The target is ATP synthase subunit delta from the chromatophore of Paulinella chromatophora: MPLLNSIATPYSEALLQVAEARGESEQTANQVKELLQIWESSPELRNAMTSQVLEPEAKKAALMKLFSEQLTPAFTNLLKLLADRKRISALEAVLLRFLELYRDIHRIALAEVTSAIPLNEEQKELLRKKIQVVAGTNNVELKLLVDPSMIGGFIVSVGSQVIDASLAGQVRRLGLALAKLG

The starting design is a 70-residue minibinder: SDANLTPAQRALYRRLRARGIDPYEYKASWDPNDPHAAAIFAAGLTPREFLDRILDRVGDRVDRILGRKQ

The two are predicted to dock like this:
Amino acid sequence: MPLLNSIATPYSEALLQVAEARGESEQTANQVKELLQIWESSPELRNAMTSQVLEPEAKKAALMKLFSEQLTPAFTNLLKLLADRKRISALEAVLLRFLELYRDIHRIALAEVTSAIPLNEEQKELLRKKIQVVAGTNNVELKLLVDPSMIGGFIVSVGSQVIDASLAGQVRRLGLALAKLG
Amino acid sequence: SDANLTPAQRALYRRLRARGIDPYEYKASWDPNDPHAAAIFAAGLTPREFLDRILDRVGDRVDRILGRKQ
Repeated sequence: MPLLNSIATPYSEALLQVAEARGESEQTANQVKELLQIWESSPELRNAMTSQVLEPEAKKAALMKLFSEQLTPAFTNLLKLLADRKRISALEAVLLRFLELYRDIHRIALAEVTSAIPLNEEQKELLRKKIQVVAGTNNVELKLLVDPSMIGGFIVSVGSQVIDASLAGQVRRLGLALAKLG
Repeated sequence: SDANLTPAQRALYRRLRARGIDPYEYKASWDPNDPHAAAIFAAGLTPREFLDRILDRVGDRVDRILGRKQ
């Protein structure tokens, strides 16, 4: 949501600033990724946190019970602040924006890799090396997605660049080559 | 009147009365315009009980994902 993104940026910047000052930014980034995983897989939690029938203090207490012992104090304080401001609905946007800012500061290239079968560690390392060349940085984060509906191969997206090594992409490229001959 | 309550709602009112809580005043404290209020009441739960059930299920996920690394 565009409105949620504009609200989210100040919170994301504040969290990153505190985490950097405390030497916790990598730890915080990992916790942000894991909380996003929980948030995305827990529609019941998301729905409860947006419900007006639950009192704001109950929502805040629930977030603290779930997360306070697992997160850095700064991250925990962010959750309290969002609850106090009735902006828990922006939490996902805040976390996603935090990761964007974190990767920018640390010159981390994000590569989204979709494959038909989970990649083994050798394949991941080969991809990381190739992406380092393409992205111009030694610091690469892989976001791995498995799509069993793919016939074979993989697709890699880094920034605006797409490398389509899927079987469907190979057939399409072969078809284009044949049309040029004819 | 308790006559119009479902078994689950009646059980809720019994629990509230056992704790010395007037169920009609308790229900009146809910925001009548909240789109979830009717669904929670129909389930025969307080908003807190509804939330507690969610916390139990989500807590297992939190322990699996975050707790292993703390």

The site is a largely helical surface where target Ile38, Leu45, Ala62, Leu66 and Phe67 form a hydrophobic patch, bordered by Glu34, Glu44 and a loop from Ser51 to Leu54. The binder's fourth helix lays Leu51, Ile54, Leu55, Val58, Val62, Ile65 and Leu66 along this patch, while its Trp30, Asp34 and His36 meet the loop. All structures and binding outcomes described here are computed predictions, not measurements.

Trial 1 applies R14A and R48E to the starting design and ranks far lower. Neither arginine, in the binder's first and fourth helices respectively, has a steady target partner, yet the variant cannot be placed reliably. The contacts do not explain the loss.

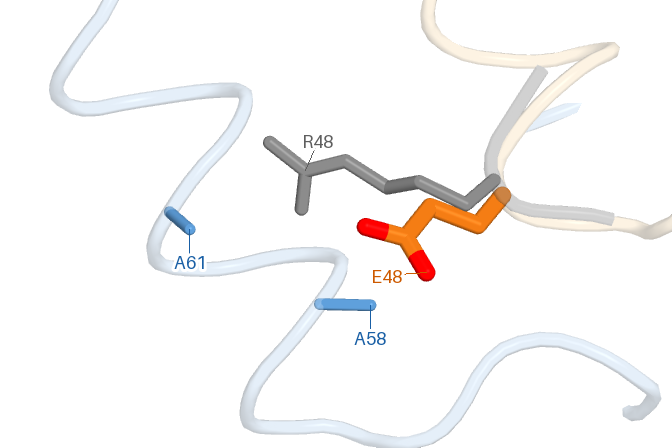
R48E is shown near target Ala58 and Ala61, with the old side chain gray, the new one orange and target residues blue. Throughout, dashed lines are the polar contacts of just the one model drawn; the text counts only contacts that most of the models share.

In trial 2, D34P with P47R is predicted to be severely damaging. Binder Asp34 originally hydrogen-bonds to target Ser51 and the backbone of Gln52 and Val53, and binder Pro47 rests against Val53. The variant has no dependable bound position, perhaps because proline cannot replace those bonds or arginine suits the nonpolar contact poorly.

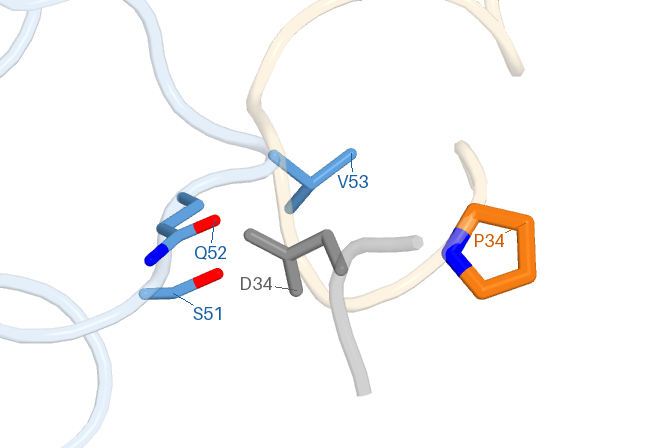
D34P is overlaid on the earlier pose beside target Ser51, Gln52 and Val53.

Trial 3, D34L with I40L, comes out far behind in the prediction. Ile40, in the binder's third helix, only grazes target Val53. Leucine at 34 cannot make aspartate's side-chain hydrogen bonds, which may contribute to the variant's uncertain placement.

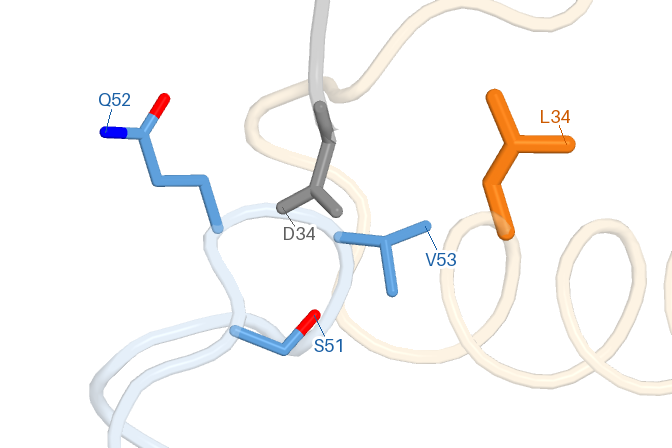
D34L is overlaid on the earlier pose with target Ser51, Gln52 and Val53.

Trial 4 pairs I40K with D63E and is expected to hurt. Binder Ile40 and Asp63 make only glancing contact with target Val53 and Gln70, respectively. These marginal contacts say little about why no clear binding arrangement emerges.

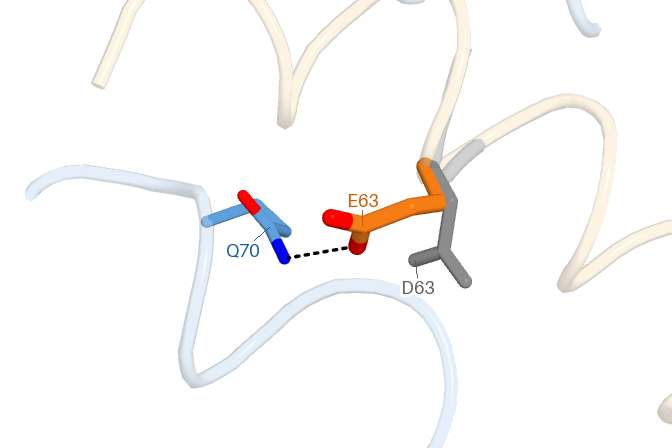
D63E is shown beside target Gln70.

L12A and W30Y, in trial 5, rank lower. Binder position 12 stays off the interface, and Tyr30 keeps tryptophan's contact with target Val53. However, binder Asp34 loses its hold on Val53, while His36 gains packing and a backbone hydrogen bond at target Ala48, suggesting an unfavorable shift around the loop.

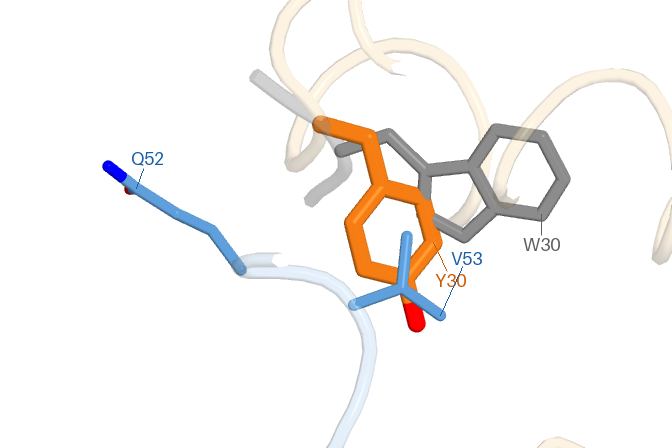
W30Y appears with target Gln52 and Val53, with the old binder overlaid on the new pose.

Trial 6 combines A42E and R61E and is predicted to be highly damaging. Binder Ala42 has no regular partner, but Arg61 hydrogen-bonds to target Ser42 and forms a salt bridge with Glu44. The variant finds no convincing position, plausibly because Glu61 would set one negative charge against another.

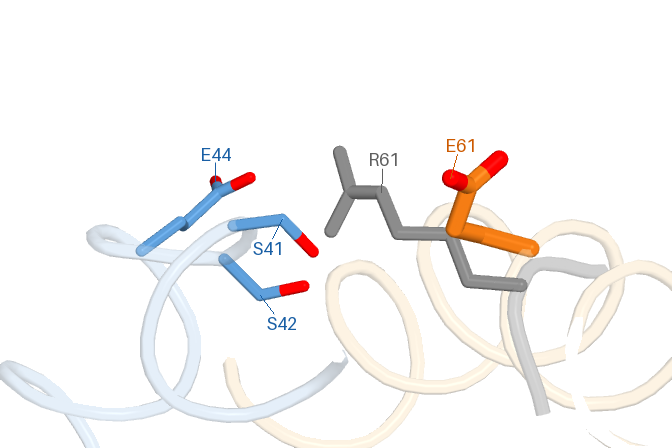
R61E is shown with target Ser41, Ser42 and Glu44.

Trial 7 combines A37W and I54V and is predicted to be advantageous, so the variant becomes the working design. Binder Trp37, like the alanine before it, only brushes target Val53, and the smaller Val54 still contacts target Glu44 and Leu45. Binder Asp34 loses its hydrogen bonds to the target loop, so these are apparently not always required. The contacts offer no clear reason for the gain.

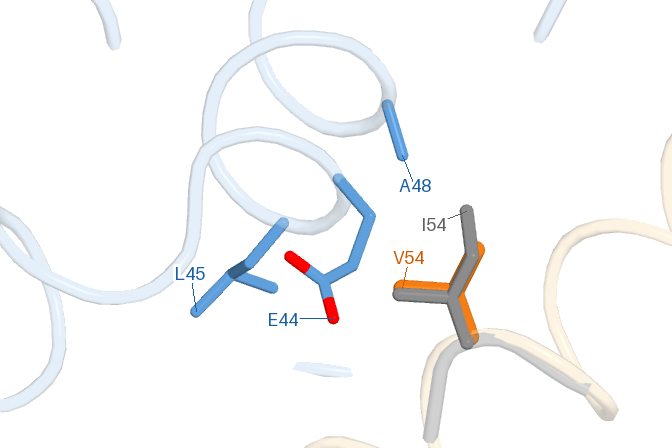
I54V is shown with target Glu44, Leu45 and Ala48.

In trial 8, R48E with the reversion V54I comes out behind. Binder Glu48 gives up arginine's faint contact with target Ala58, Ile54 meets the same residues as valine, and binder His36 gains a hydrogen bond to the backbone of target Asn47. Valine may fit better at 54, although the pair does not isolate that effect.

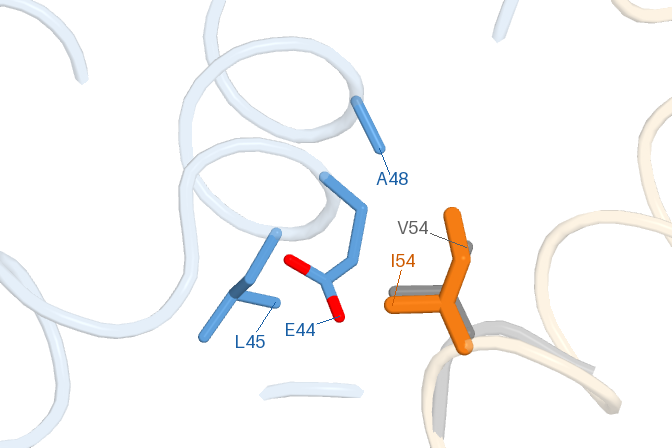
V54I appears beside target Glu44, Leu45 and Ala48.

In trial 9, I40S with R48E comes out ahead, and both substitutions join the working design. Binder Ser40 drops isoleucine's contact with target Val53, while Glu48 now lies against target Leu54. Binder Asp34 regains hydrogen bonds to target Ser51 and the Gln52 backbone, though binder Val54 loses touch with target Leu45. A smaller residue at 40 may let the loops settle together. Since R48E also occurs in two lower-ranked variants, it cannot be assumed to help alone.

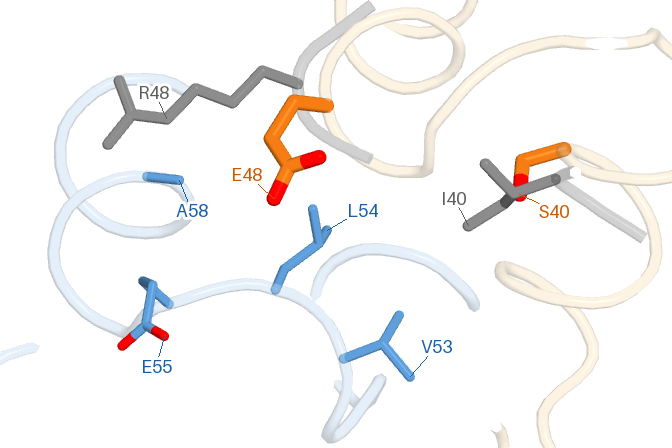
R48E and I40S are shown with target Val53, Leu54, Glu55 and Ala58.

Trial 10 introduces L12A and W30M, which together are expected to hurt greatly. Neither original residue steadily touches the target in the working design, but Met30 reaches target Asn47. Binder Asp34 switches its hydrogen bonding from target Ser51 and Gln52 to Asn47, and binder His36 and Val54 pick up target Glu44 and Leu45. The new contacts may reflect a displaced binder loop. L12A, shared with trial 5, could also weaken the binder's own fold.

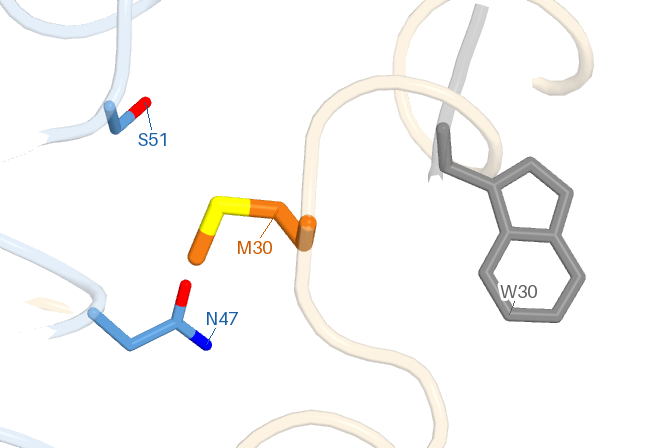
W30M appears with target Asn47 and Ser51, with the old binder overlaid on the new pose.

W37A and V58I, in trial 11, are predicted to be tolerated, with no gain to carry forward. Binder Ala37 still contacts target Val53, suggesting that the large ring is dispensable. Binder Ile58 retains target Leu45 and Leu66 but leaves Glu44. The salt bridges of binder Arg61 and Lys69 disappear, perhaps partly offset by a new hydrogen bond from Arg61 to the backbone of target Ser41.

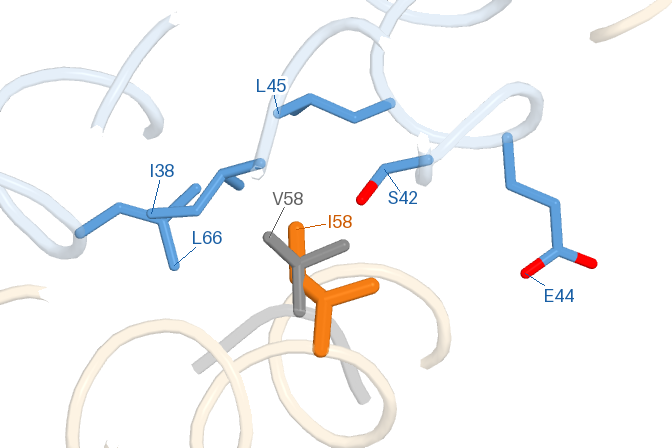
V58I is shown among target Ile38, Ser42, Glu44, Leu45 and Leu66.

Trial 12, L51E with K69N, ranks far lower. In the working design, binder Leu51 sits against target Leu54 and Ala62, and binder Lys69 pairs with target Glu34. The variant cannot be positioned with confidence. Because trial 11 loses that salt bridge without evident cost, a charge on the hydrophobic surface is the likelier cause.

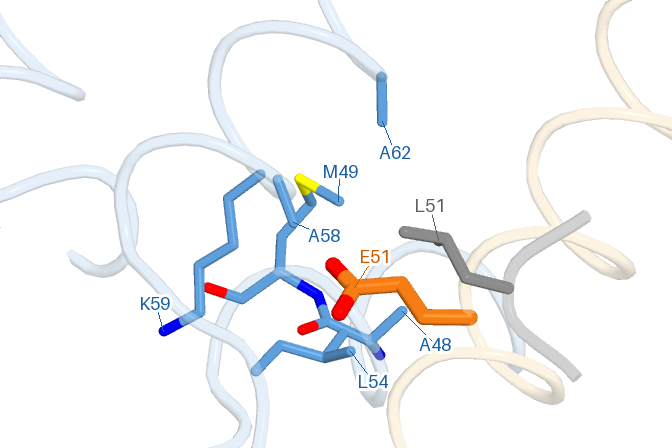
L51E is overlaid on the earlier pose among target Ala48, Met49, Leu54, Ala58, Lys59 and Ala62.

With R61L and L66V, trial 13 falls far behind in the prediction. Leucine cannot reproduce the polar bonds of binder Arg61. Valine has less reach than binder Leu66, which spans target Gln31, Glu34, Ile38, Phe67, Gln70 and Leu71. Either change, or both, could account for the lack of a well-defined complex.

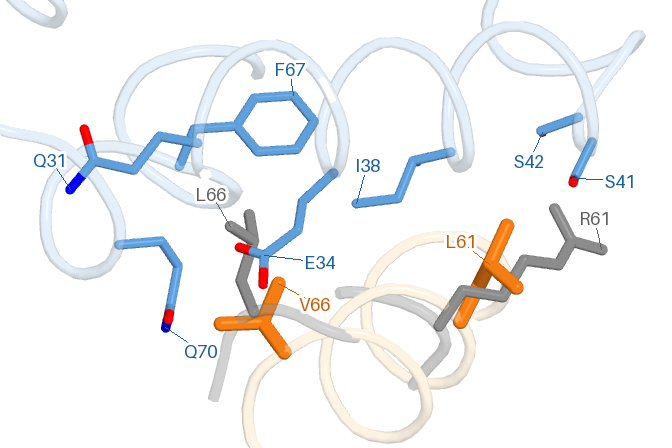
L66V and R61L appear with target Gln31, Glu34, Ile38, Ser41, Ser42, Phe67 and Gln70.

Trial 14 makes the substitutions V62W and Q70S and is predicted to be damaging. Binder Trp62 keeps valine's contacts with target Ile38 and Phe67, adds Glu34 and Leu35, and hydrogen-bonds to the backbone of target Leu66. Meanwhile, the binder's own Leu66 loses target Gln31, Glu34 and Ile38, so the bulky ring may crowd out its neighbor. Binder position 70 has no lasting contact in either form.

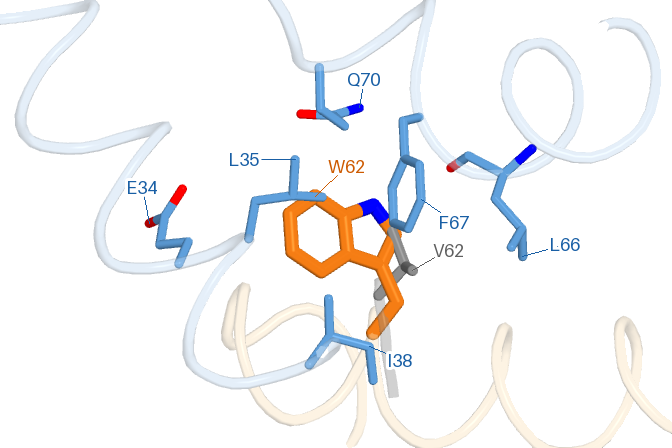
V62W is shown among target Glu34, Leu35, Ile38, Leu66, Phe67 and Gln70.

Trial 15, E48K with R61S, ranks about level with the working design and is not adopted. Binder Lys48 only skims target Leu54, and Ser61 trades arginine's bonds to target Ser42 and Glu44 for a light touch on Ile38. The salt bridge of binder Lys69 also goes. Arg61 thus appears replaceable, so the losses in trials 6 and 13 probably involve the particular replacement or its companion substitution.

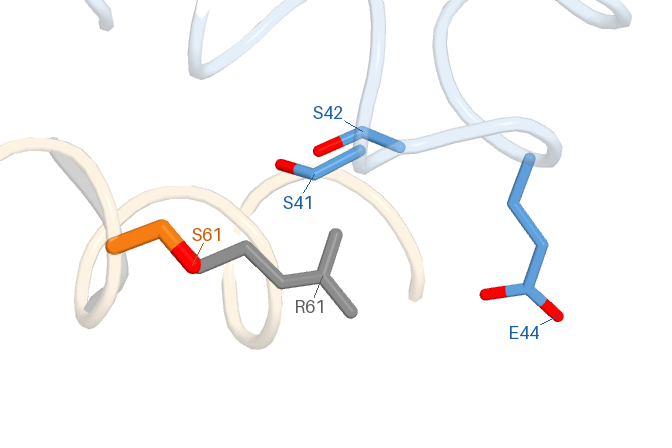
R61S is shown with target Ser41, Ser42 and Glu44.

In trial 16, R57L and Q70F are expected neither to help nor to hurt, and the working design stands. Binder Leu57 replaces a salt bridge to target Glu44 with simple packing, binder Val58 loses contact with that glutamate, and Phe70 finds no steady partner. This again suggests that charge pairing at Glu44 contributes little.

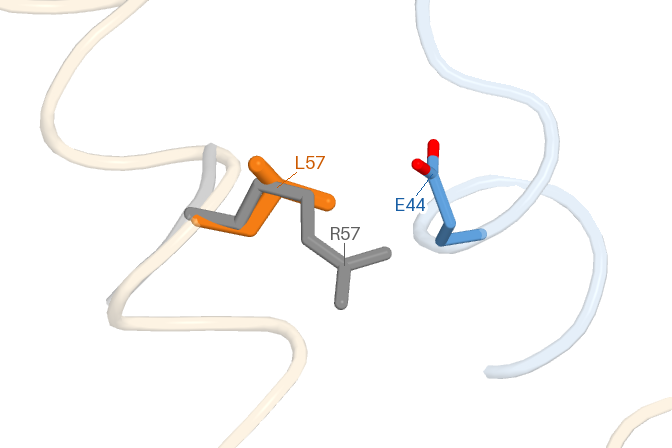
R57L is shown beside target Glu44.

The best design is that of trial 9, which carries A37W, I40S, R48E and I54V and ranks far higher than the start in the prediction: SDANLTPAQRALYRRLRARGIDPYEYKASWDPNDPHWAASFAAGLTPEEFLDRVLDRVGDRVDRILGRKQ

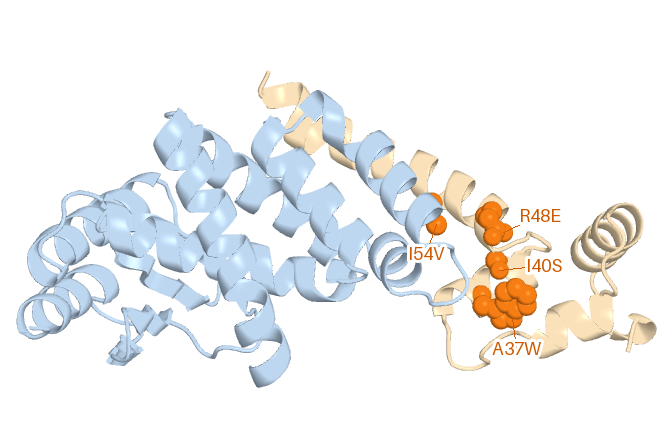
The final complex is shown with the target pale blue, the binder pale orange and side chains that differ from the start as orange spheres.

The predictions favor a binder helix that covers the target's hydrophobic patch with moderately sized aliphatic side chains. Binder Leu51 and Leu55 lie around target Ala62, binder Val58 and Val62 around target Leu66, and binder Ile65 and Leu66 around target Ile38. Valine may be preferable to isoleucine at binder position 54, while either appears acceptable at 58. At the target's Ser51 to Leu54 loop, the favored binder offers hydrogen bonds from Asp34 and packing from His36, Trp37, Pro47 and Glu48, with a small serine at 40. The salt bridges from binder Arg57, Arg61 and Lys69 seem optional.

Because the substitutions come in pairs, preferences at single positions remain inferences. With that limit, the predictions argue against a charge at binder position 51, a bulky ring at 62, a shorter side chain at 66, proline or leucine at 34, glutamate or leucine at 61, and replacing Leu12 and Trp30 together.